Mutating a minibinder against a Colletotrichum F-box protein

The target was an F-box protein from Colletotrichum, or possibly one domain of it.

Target sequence: MTIPDLASTTTFPPFAGLPFESDDGFQDAREEWFLVAQVRQNMTITKPTVVVVDRAGDEFAITFEDRGVDLRPVKNGWTIVVPRAVRSIPAEGKKGFVRVPEGEGTRVKYIPAELERVVELGGILRGEDGVGEVARVCAGCGREEGGLKGCTGCGVVKYCGKECQATEWKAHKGDCKPLKGMVNAWGL

Starting binder: NSEDQEEKERILYYELTRLLMIYFKKRGRDLTEAEAANRARHYIEWGSFEENMEIRDYLKSQE

Folding the sequences together gives this model.
């Protein structure tokens, strides 16, 4: 399974490209899509709410109908991923927003990295052919070997042994949790 | 009419700004007026008047 192409506006539509809420919207889901946006600010008063900015620069709210959703661990600057997001039909004179229905909050994922970095990592993982060189070569020495072991933290980068992992750790450590978050969001 | 609605929203915007400052101060956060006003502006921009009145009523209950 390869990481999805984060540059695809079909799979990763901006806010303006999201379908609207309707009785038929959930029933028409033929292919998965994901809203990805960077968390700007937690605005929770009554319903759990964050203000986010997508790659197109649109700023909007994401609200959760389930008041039990706890957004306190979510930090500004993190990336939020909302599978099959739809936007509200705005009242006259209002901006739309994304409403996550009750019971759907557990499908929303968070990646502890800025959106630009998530996009960069996605491109690195895909490589030129969309397969991802990362799975086949040691991140430390670059050699293709059988029996490579994945990082115990993220499982994404591979190493031929503990020496290569230790050598590469300084360069990898900042991406380890973001990569794990991307695995959780999209199933690498 | 639309002028009356705009005036009601303007009044609500200032009220939300004041109430947010009180709400957060009681919880150990001193929002500046600019920070509170920015939050109020976001609520007004995307929420219906009725939804924002519910927020206002909740904040008043927490005074």
């Amino acid at each position: 399974m390869t990481i999805p192409d984060l540059a695809s506006t079909t799979t990763f539509p901006p806010f303006a490209g999201l379908p609207f809420e309707s009785d038929d919207g959930f029933q028409d889901a033929r292919e998965e899509w994901f809203l990805v946006a960077q968390v700007r600010q937690n605005m929770t008063i009554t319903k759990p709410t964050v203000v986010v900015v997508d790659r197109a620069g649109d700023e909007f709210a994401i609200t959760f109908e389930d008041r039990g959703v706890d957004l306190r661990p979510v930090k500004n600057g993190w990336t939020i991923v909302v599978p099959r997001a739809v936007r509200s039909i705005p009242a006259e004179g209002k901006k739309g927003f994304v409403r996550v229905p009750e019971g759907e909050g557990t499908r929303v994922k968070y990646i502890p990295a800025e959106l630009e970095r998530v996009v960069e990592l996605g491109g690195i993982l895909r490589g030129e052919d969309g397969v991802g060189e990362v799975a086949r070569v040691c991140a430390g020495c670059g050699r293709e070997e059988g029996g490579l072991k994945g990082c115990t933290g993220c499982g994404v980068v591979k190493y031929c042994g503990k020496e290569c992992q230790a050598t590469e750790w300084k360069a990898h450590k900042g991406d380890c949790k973001p990569l794990k978050g991307m695995v959780n969001a999209w199933g690498l | 009419n639309s002028e009356d609605q705009e005036e009601k929203e303007r009044i609500l915007y200032y009220e939300l700004t004041r109430l947010l400052m009180i709400y957060f101060k009681k919880r150990g956060r001193d929002l500046t007026e600019a920070e509170a006003a920015n939050r109020a502006r976001h609520y007004i921009e995307w929420g219906s008047f009725e939804e924002n009145m519910e927020i206002r009523d909740y904040l008043k209950s927490q005074e």

Every structure and binding outcome here was predicted by computer, and none was measured.

1. The first round checked H to R at position 42 and Y to L at position 43 in silico, and the pair looked like a downgrade. Both sit on the binder's second helix. R42 still packed on target M43 and V51, and added a hydrogen bond to Q41 and a salt bridge to E59. L43 lost the tyrosine's hydrogen bond to the target M43 backbone and its packing on I45, which may have outweighed those gains. The starting design remained the parent.

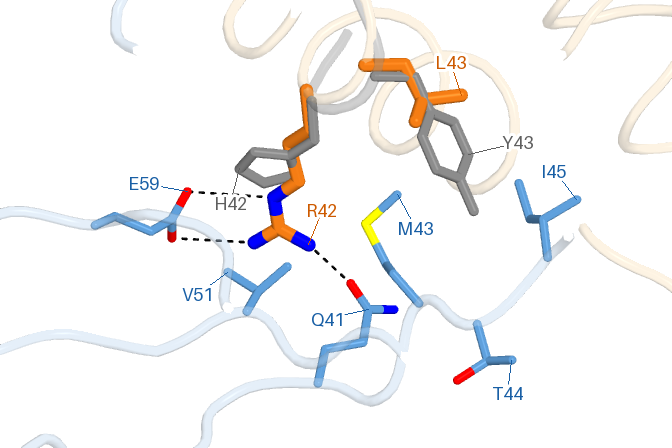
H to R at 42 and Y to L at 43 near target Q41, M43, I45 and E59, with old side chains gray, new ones orange and target residues blue. Dashes in these pictures mark polar contacts in a single prediction; only those that persist from model to model count as bonds in the text.

2. As for H to K at position 42, the binder ended up with better predicted binding. Histidine had simply packed on target M43, V51 and E59. Lysine kept the M43 contact, hydrogen-bonded to Q41 and formed a salt bridge with E59, so a long, positive side chain seemed to suit this spot. Arginine had made the same polar contacts, which cast suspicion on the leucine in round 1. K42 was carried forward.

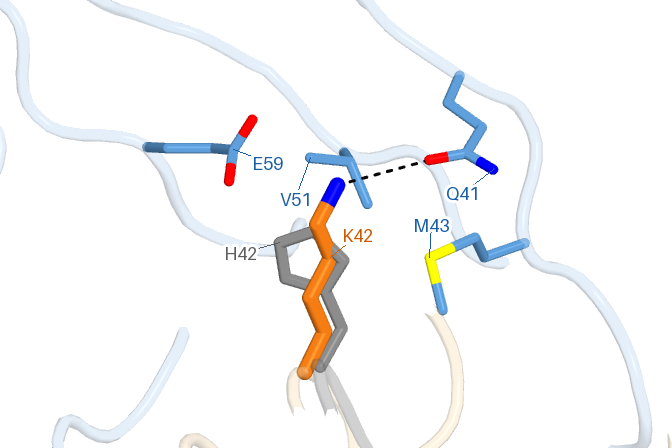
H to K at 42, with target Q41, M43, V51 and E59.

3. The mutant with E to K at position 51 and E to M at position 54, both on the third helix, was expected to bind far less avidly than the parent. Binder E51 had formed a salt bridge with target R99, whereas the lysine only grazed T63 and F97. Position 54 made no lasting contact before or after. Putting a positive charge near R99 was the likelier culprit, though the mutations were not separated, and both were dropped.

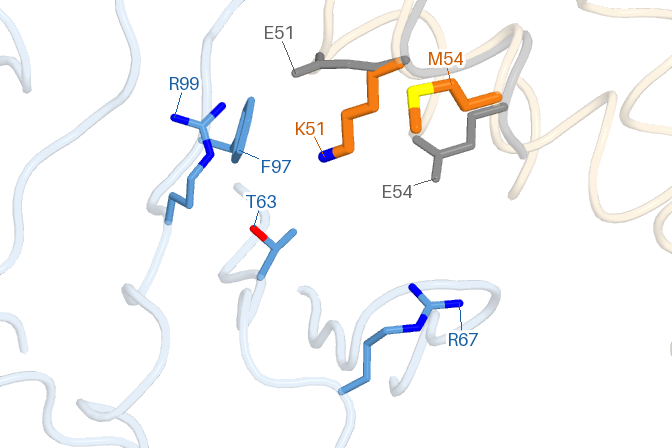
E to K at 51 and E to M at 54, with target T63, R67, F97 and R99.

4. The predicted effect of Y to F at position 43 with I to V at position 44 was neutral. F43 gave up the hydrogen bond to the target M43 backbone but packed on M43 and I45, suggesting that the ring mattered more than the hydroxyl. Position 44 bonded to target K94 through its backbone, which valine did just as isoleucine had. The parent was unchanged.

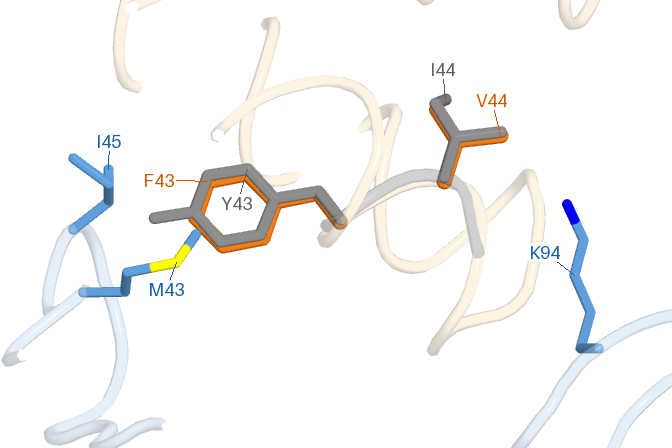
Y to F at 43 and I to V at 44, with target M43, I45 and K94.

5. With E to W at position 45 and Y to L at position 58 included, the binder was predicted to underperform the parent badly. W45 kept the backbone hydrogen bond to target K95 and also packed against it, while L58, on the third helix, still lay on target I45 and T46. Binder K42 lost its salt bridge to target E59, but the contacts otherwise did little to explain so large a drop. Neither mutation was kept.

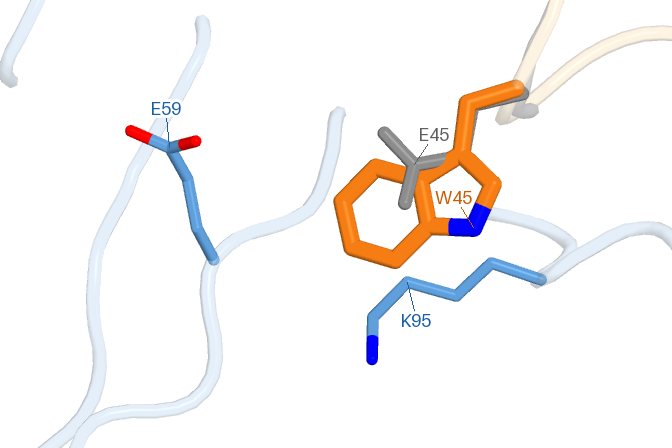
E to W at 45, with target E59 and K95.

6. Checked in silico, K to A at position 42 with L to E at position 59 looked like a severe downgrade. The mutant could not be placed reliably on the target, so there were no new contacts to read. Alanine was too short for the lysine's bonds to target Q41 and E59, and glutamate put a charge where binder L59 had packed on target I45. Either could have done the damage, and the pair was discarded.

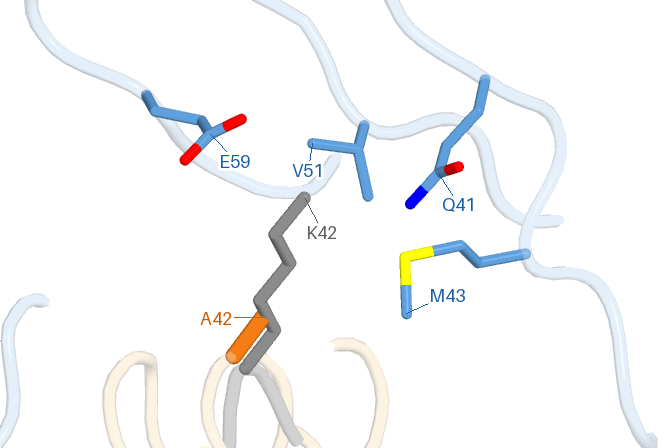
K to A at 42, with target Q41, M43, V51 and E59.

7. As for L to E at position 59 alone, predicted binding ended up far worse, again without a trustworthy model of the complex. This mutation was therefore enough to account for round 6. In the parent, L59 on the third helix joined L20 and other hydrophobic binder residues around I45, which sits on a target loop. Burying a carboxylate there was presumably too costly, so the leucine stayed.

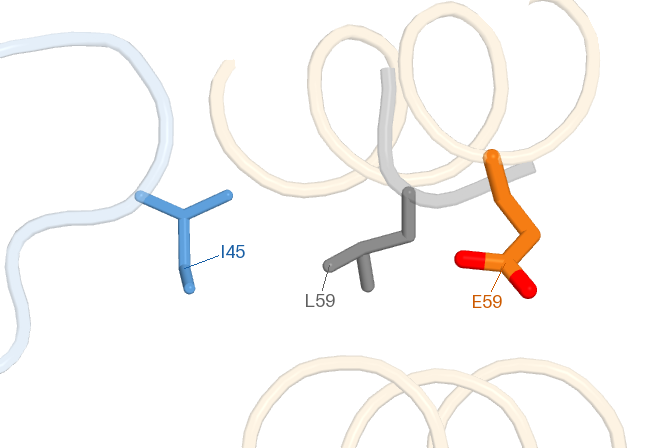
L to E at 59, laid onto the parent's pose, with target I45.

8. The mutant with L to Q at position 20 and L to Q at position 59 was expected to bind much less avidly than the parent. No convincing binding mode emerged. The leucines had met target I45 from the first and third helices, and their replacement suggested that this patch disliked polar groups even without a charge. The binder's own helix packing may also have suffered. Both leucines were retained.

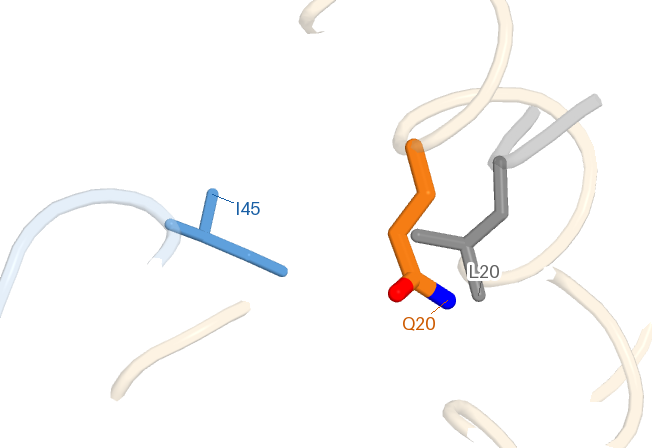
L to Q at 20, with target I45.

9. The predicted effect of I to V at position 44 with G to F at position 47 was positive. G47, in the loop after the second helix, had hardly reached target K94 and F97. Phenylalanine packed on A61, T63 and F97 and made a backbone hydrogen bond to K94, while binder E45 gained a salt bridge to target K95. V44 kept its backbone bond and had been part of a neutral pair in round 4, so the ring filling an unused surface was the probable source of the gain. Both mutations entered the parent.

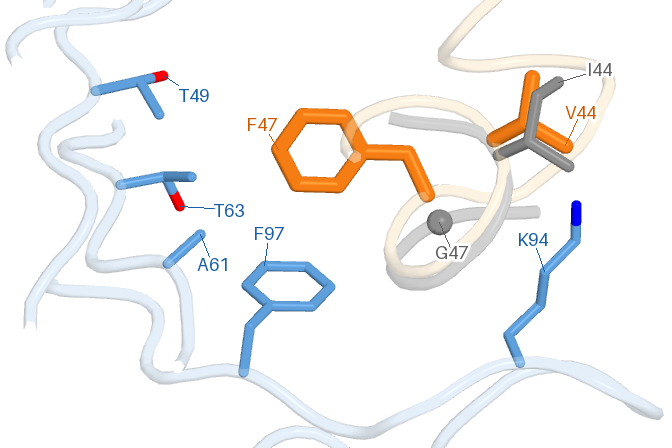
G to F at 47 and I to V at 44, with target A61, T63, K94 and F97.

10. With K to R at position 42 and W to H at position 46 included, the binder was predicted to underperform the parent. R42 kept the lysine's contacts but came close to the like charge of R40. W46, at the end of the second helix, had covered target V51, F60, A61, K95 and F97. The smaller histidine hydrogen-bonded to the G96 backbone but packed only on F60 and K95. Lost hydrophobic coverage and repulsion could each have contributed, and the parent stood.

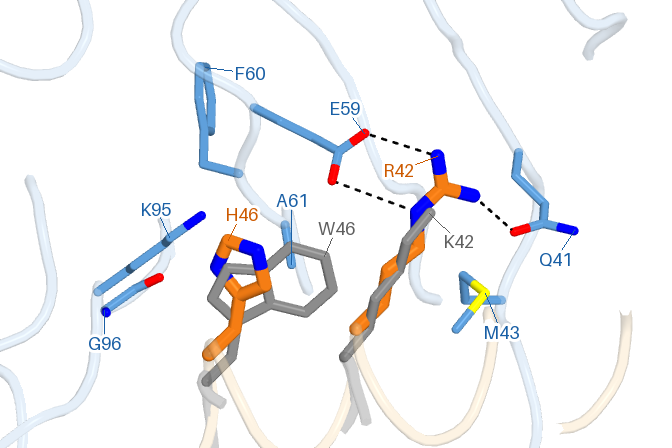
W to H at 46 and K to R at 42, with target Q41, E59, F60, A61, K95 and G96.

11. Tested in silico, S to W at position 48 with E to Q at position 51 looked like a major downgrade. The tryptophan packed on target A91, which the loop serine had only brushed. Glutamine lost the salt bridges from binder E51 to target K47 and R99 and put little in their place. Binder E45 also lost its salt bridge to K95, and F47 its backbone bond to K94, hinting that the bulkier loop sat differently. The pair was dropped.

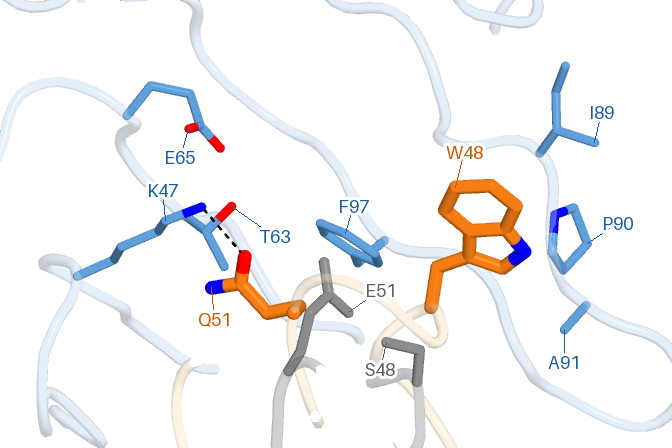
E to Q at 51 and S to W at 48, with target K47, T63, A91 and F97.

12. As for V to P at position 44 with F to R at position 47, predicted binding ended up far worse, and the binder's placement became uncertain. Proline could have distorted the helix where its backbone bonded to target K94. Arginine put a charge where the phenyl ring had rested on target A61, T63 and F97. Both explanations were plausible, and neither mutation was kept.

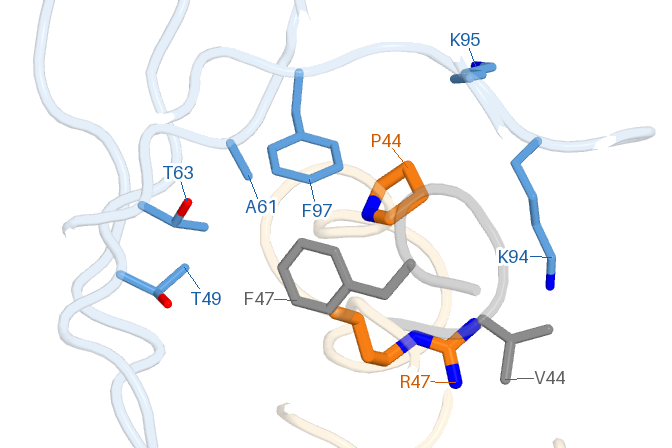
F to R at 47 and V to P at 44, laid onto the parent's pose, with target A61, T63, K94 and F97.

13. The mutant with E to R at position 54 and I to E at position 55 was expected to bind far less avidly than the parent. In this parent, binder E54 formed a salt bridge with target R67, and the arginine found no stable partner. E55 hydrogen-bonded to target T46 but abandoned the isoleucine's packing on I45, as did binder Y23. New hydrogen bonds apparently could not make up for these losses, and the parent was retained.

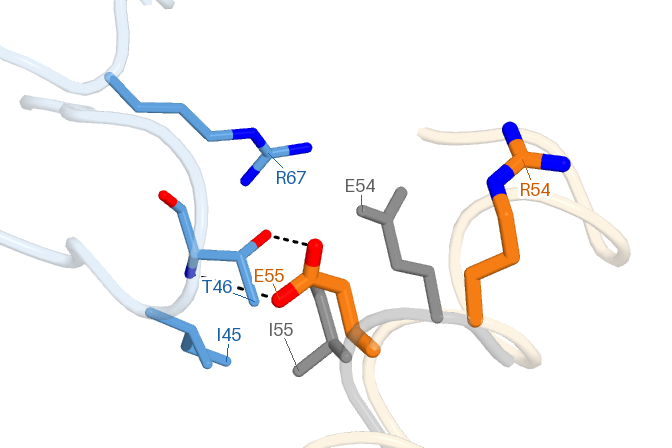
I to E at 55 and E to R at 54, with target I45, T46 and R67.

14. The predicted effect of S to W at position 48 with E to F at position 51 was negative. This time W48 packed on target F97 and R99, and F51 traded the glutamate's salt bridges for packing on target K47. The drop was smaller than in round 11, perhaps because a nonpolar residue suited position 51 better than glutamine. In both rounds with W48, binder F47 lost its backbone bond to target K94. Neither mutation was carried forward.

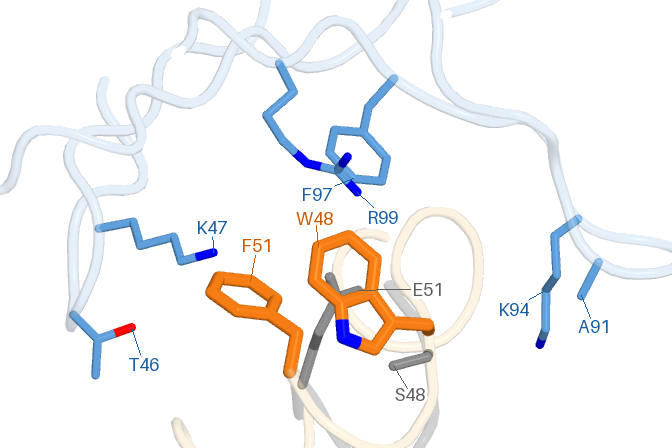
E to F at 51 and S to W at 48, with target K47, A91, F97 and R99.

15. With K to V at position 42 and F to K at position 47 included, the binder was predicted to fall far short of the parent. Valine still packed on target M43 but could not bond to Q41 or E59. The new lysine made only glancing contact with target T49, T63 and K94, giving up the ring's packing on A61 and F97. In effect, the interactions gained in rounds 2 and 9 were removed together, and the mutant was discarded.

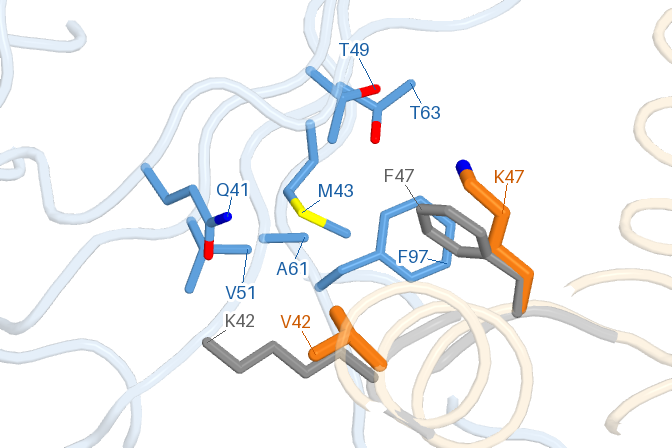
F to K at 47 and K to V at 42, with target Q41, E59, A61, T63 and F97.

16. Checked in silico, E to R at position 9 with Y to N at position 43 looked like a steep downgrade. On the first helix, binder E9 had formed a salt bridge with target K94, and arginine set a like charge beside it instead. N43 scarcely reached target M43, losing the tyrosine's backbone hydrogen bond and its packing on M43 and I45. That fitted a need for a ring at 43, though the charge reversal may have cost as much. The parent stayed.

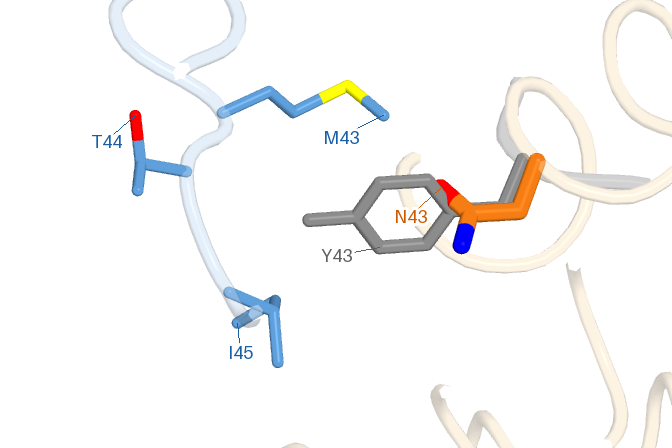
Y to N at 43, with target M43, T44 and I45.

17. As for F to Y at position 47, the binder ended up with about the same predicted binding as before. Tyrosine kept the packing on target F97 and the backbone bond to K94, and swapped packing on A61 and T63 for a hydrogen bond to T63. The trade appeared even, suggesting that either ring would serve. F47 remained in the parent.

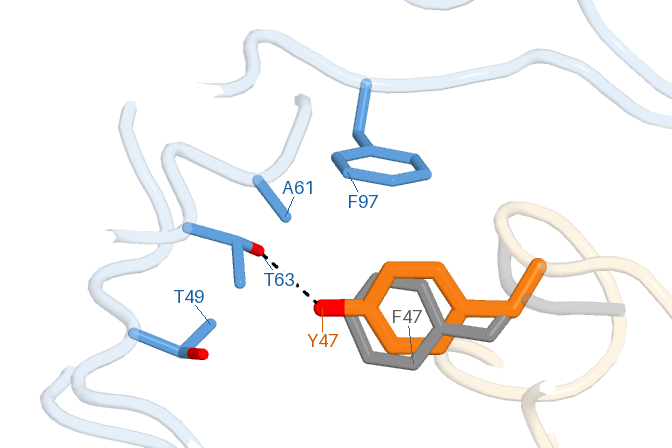
F to Y at 47, with target A61, T63 and F97.

18. The mutant with W to Y at position 46 and E to M at position 51 was expected to bind more avidly than the parent. Y46 kept the tryptophan's packing on target V51, F60, A61 and K95, and added a hydrogen bond to E59 and a backbone bond to G96. It no longer covered target F97, but M51 now packed there. The salt bridges from binder E51 and E45 were lost, so they were evidently dispensable in this setting. The mutations may have complemented each other, though neither was tested alone, and both were kept.

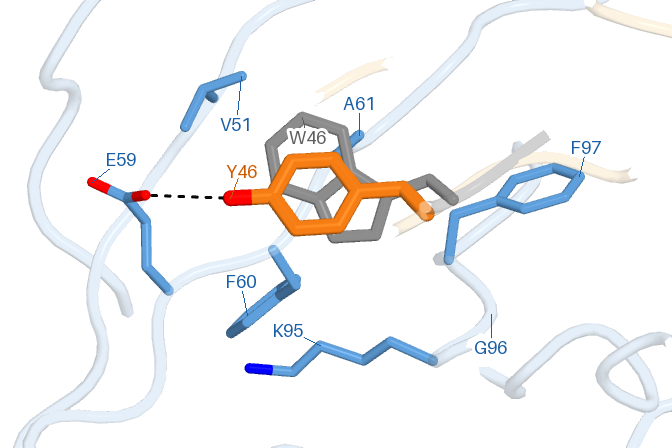
W to Y at 46, with target V51, E59, F60, A61, K95, G96 and F97.

The design from round 18 was the best overall, with a confidently modelled interface and far better predicted binding than the start. It carried K42, V44, Y46, F47 and M51.

Final binder: NSEDQEEKERILYYELTRLLMIYFKKRGRDLTEAEAANRARKYVEYFSFEMNMEIRDYLKSQE

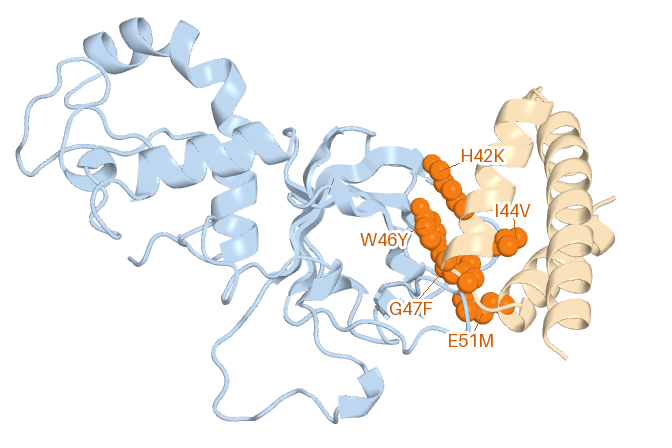
The final complex, with the target pale blue, the binder pale orange and the side chains that differ from the start as orange spheres.

Taken together, the predictions favored a hydrophobic cradle for target I45, built from binder L20, Y23, F24, I55, Y58 and L59. Next to it, they favored an aromatic residue at 43 against target M43, and a lysine at 42 reaching target Q41 and E59. Binder positions 44 to 47 held the target's K94 to G96 loop through backbone hydrogen bonds, with binder E9 pairing with K94. The surface around target V51, A61, T63 and F97 was best covered by large rings, tyrosine at 46 and phenylalanine or tyrosine at 47, with methionine at 51 alongside.

The clearest thing to avoid was a charged or polar side chain in the cradle, above all glutamate at 59. On the evidence of paired mutations only, the predictions also disfavored positive charges at 9, 47, 51 and 54, short side chains at 42, non-aromatic ones at 43, histidine at 46, proline at 44 and tryptophan at 48. In these models, added polar contacts helped when the hydrophobic packing was largely preserved.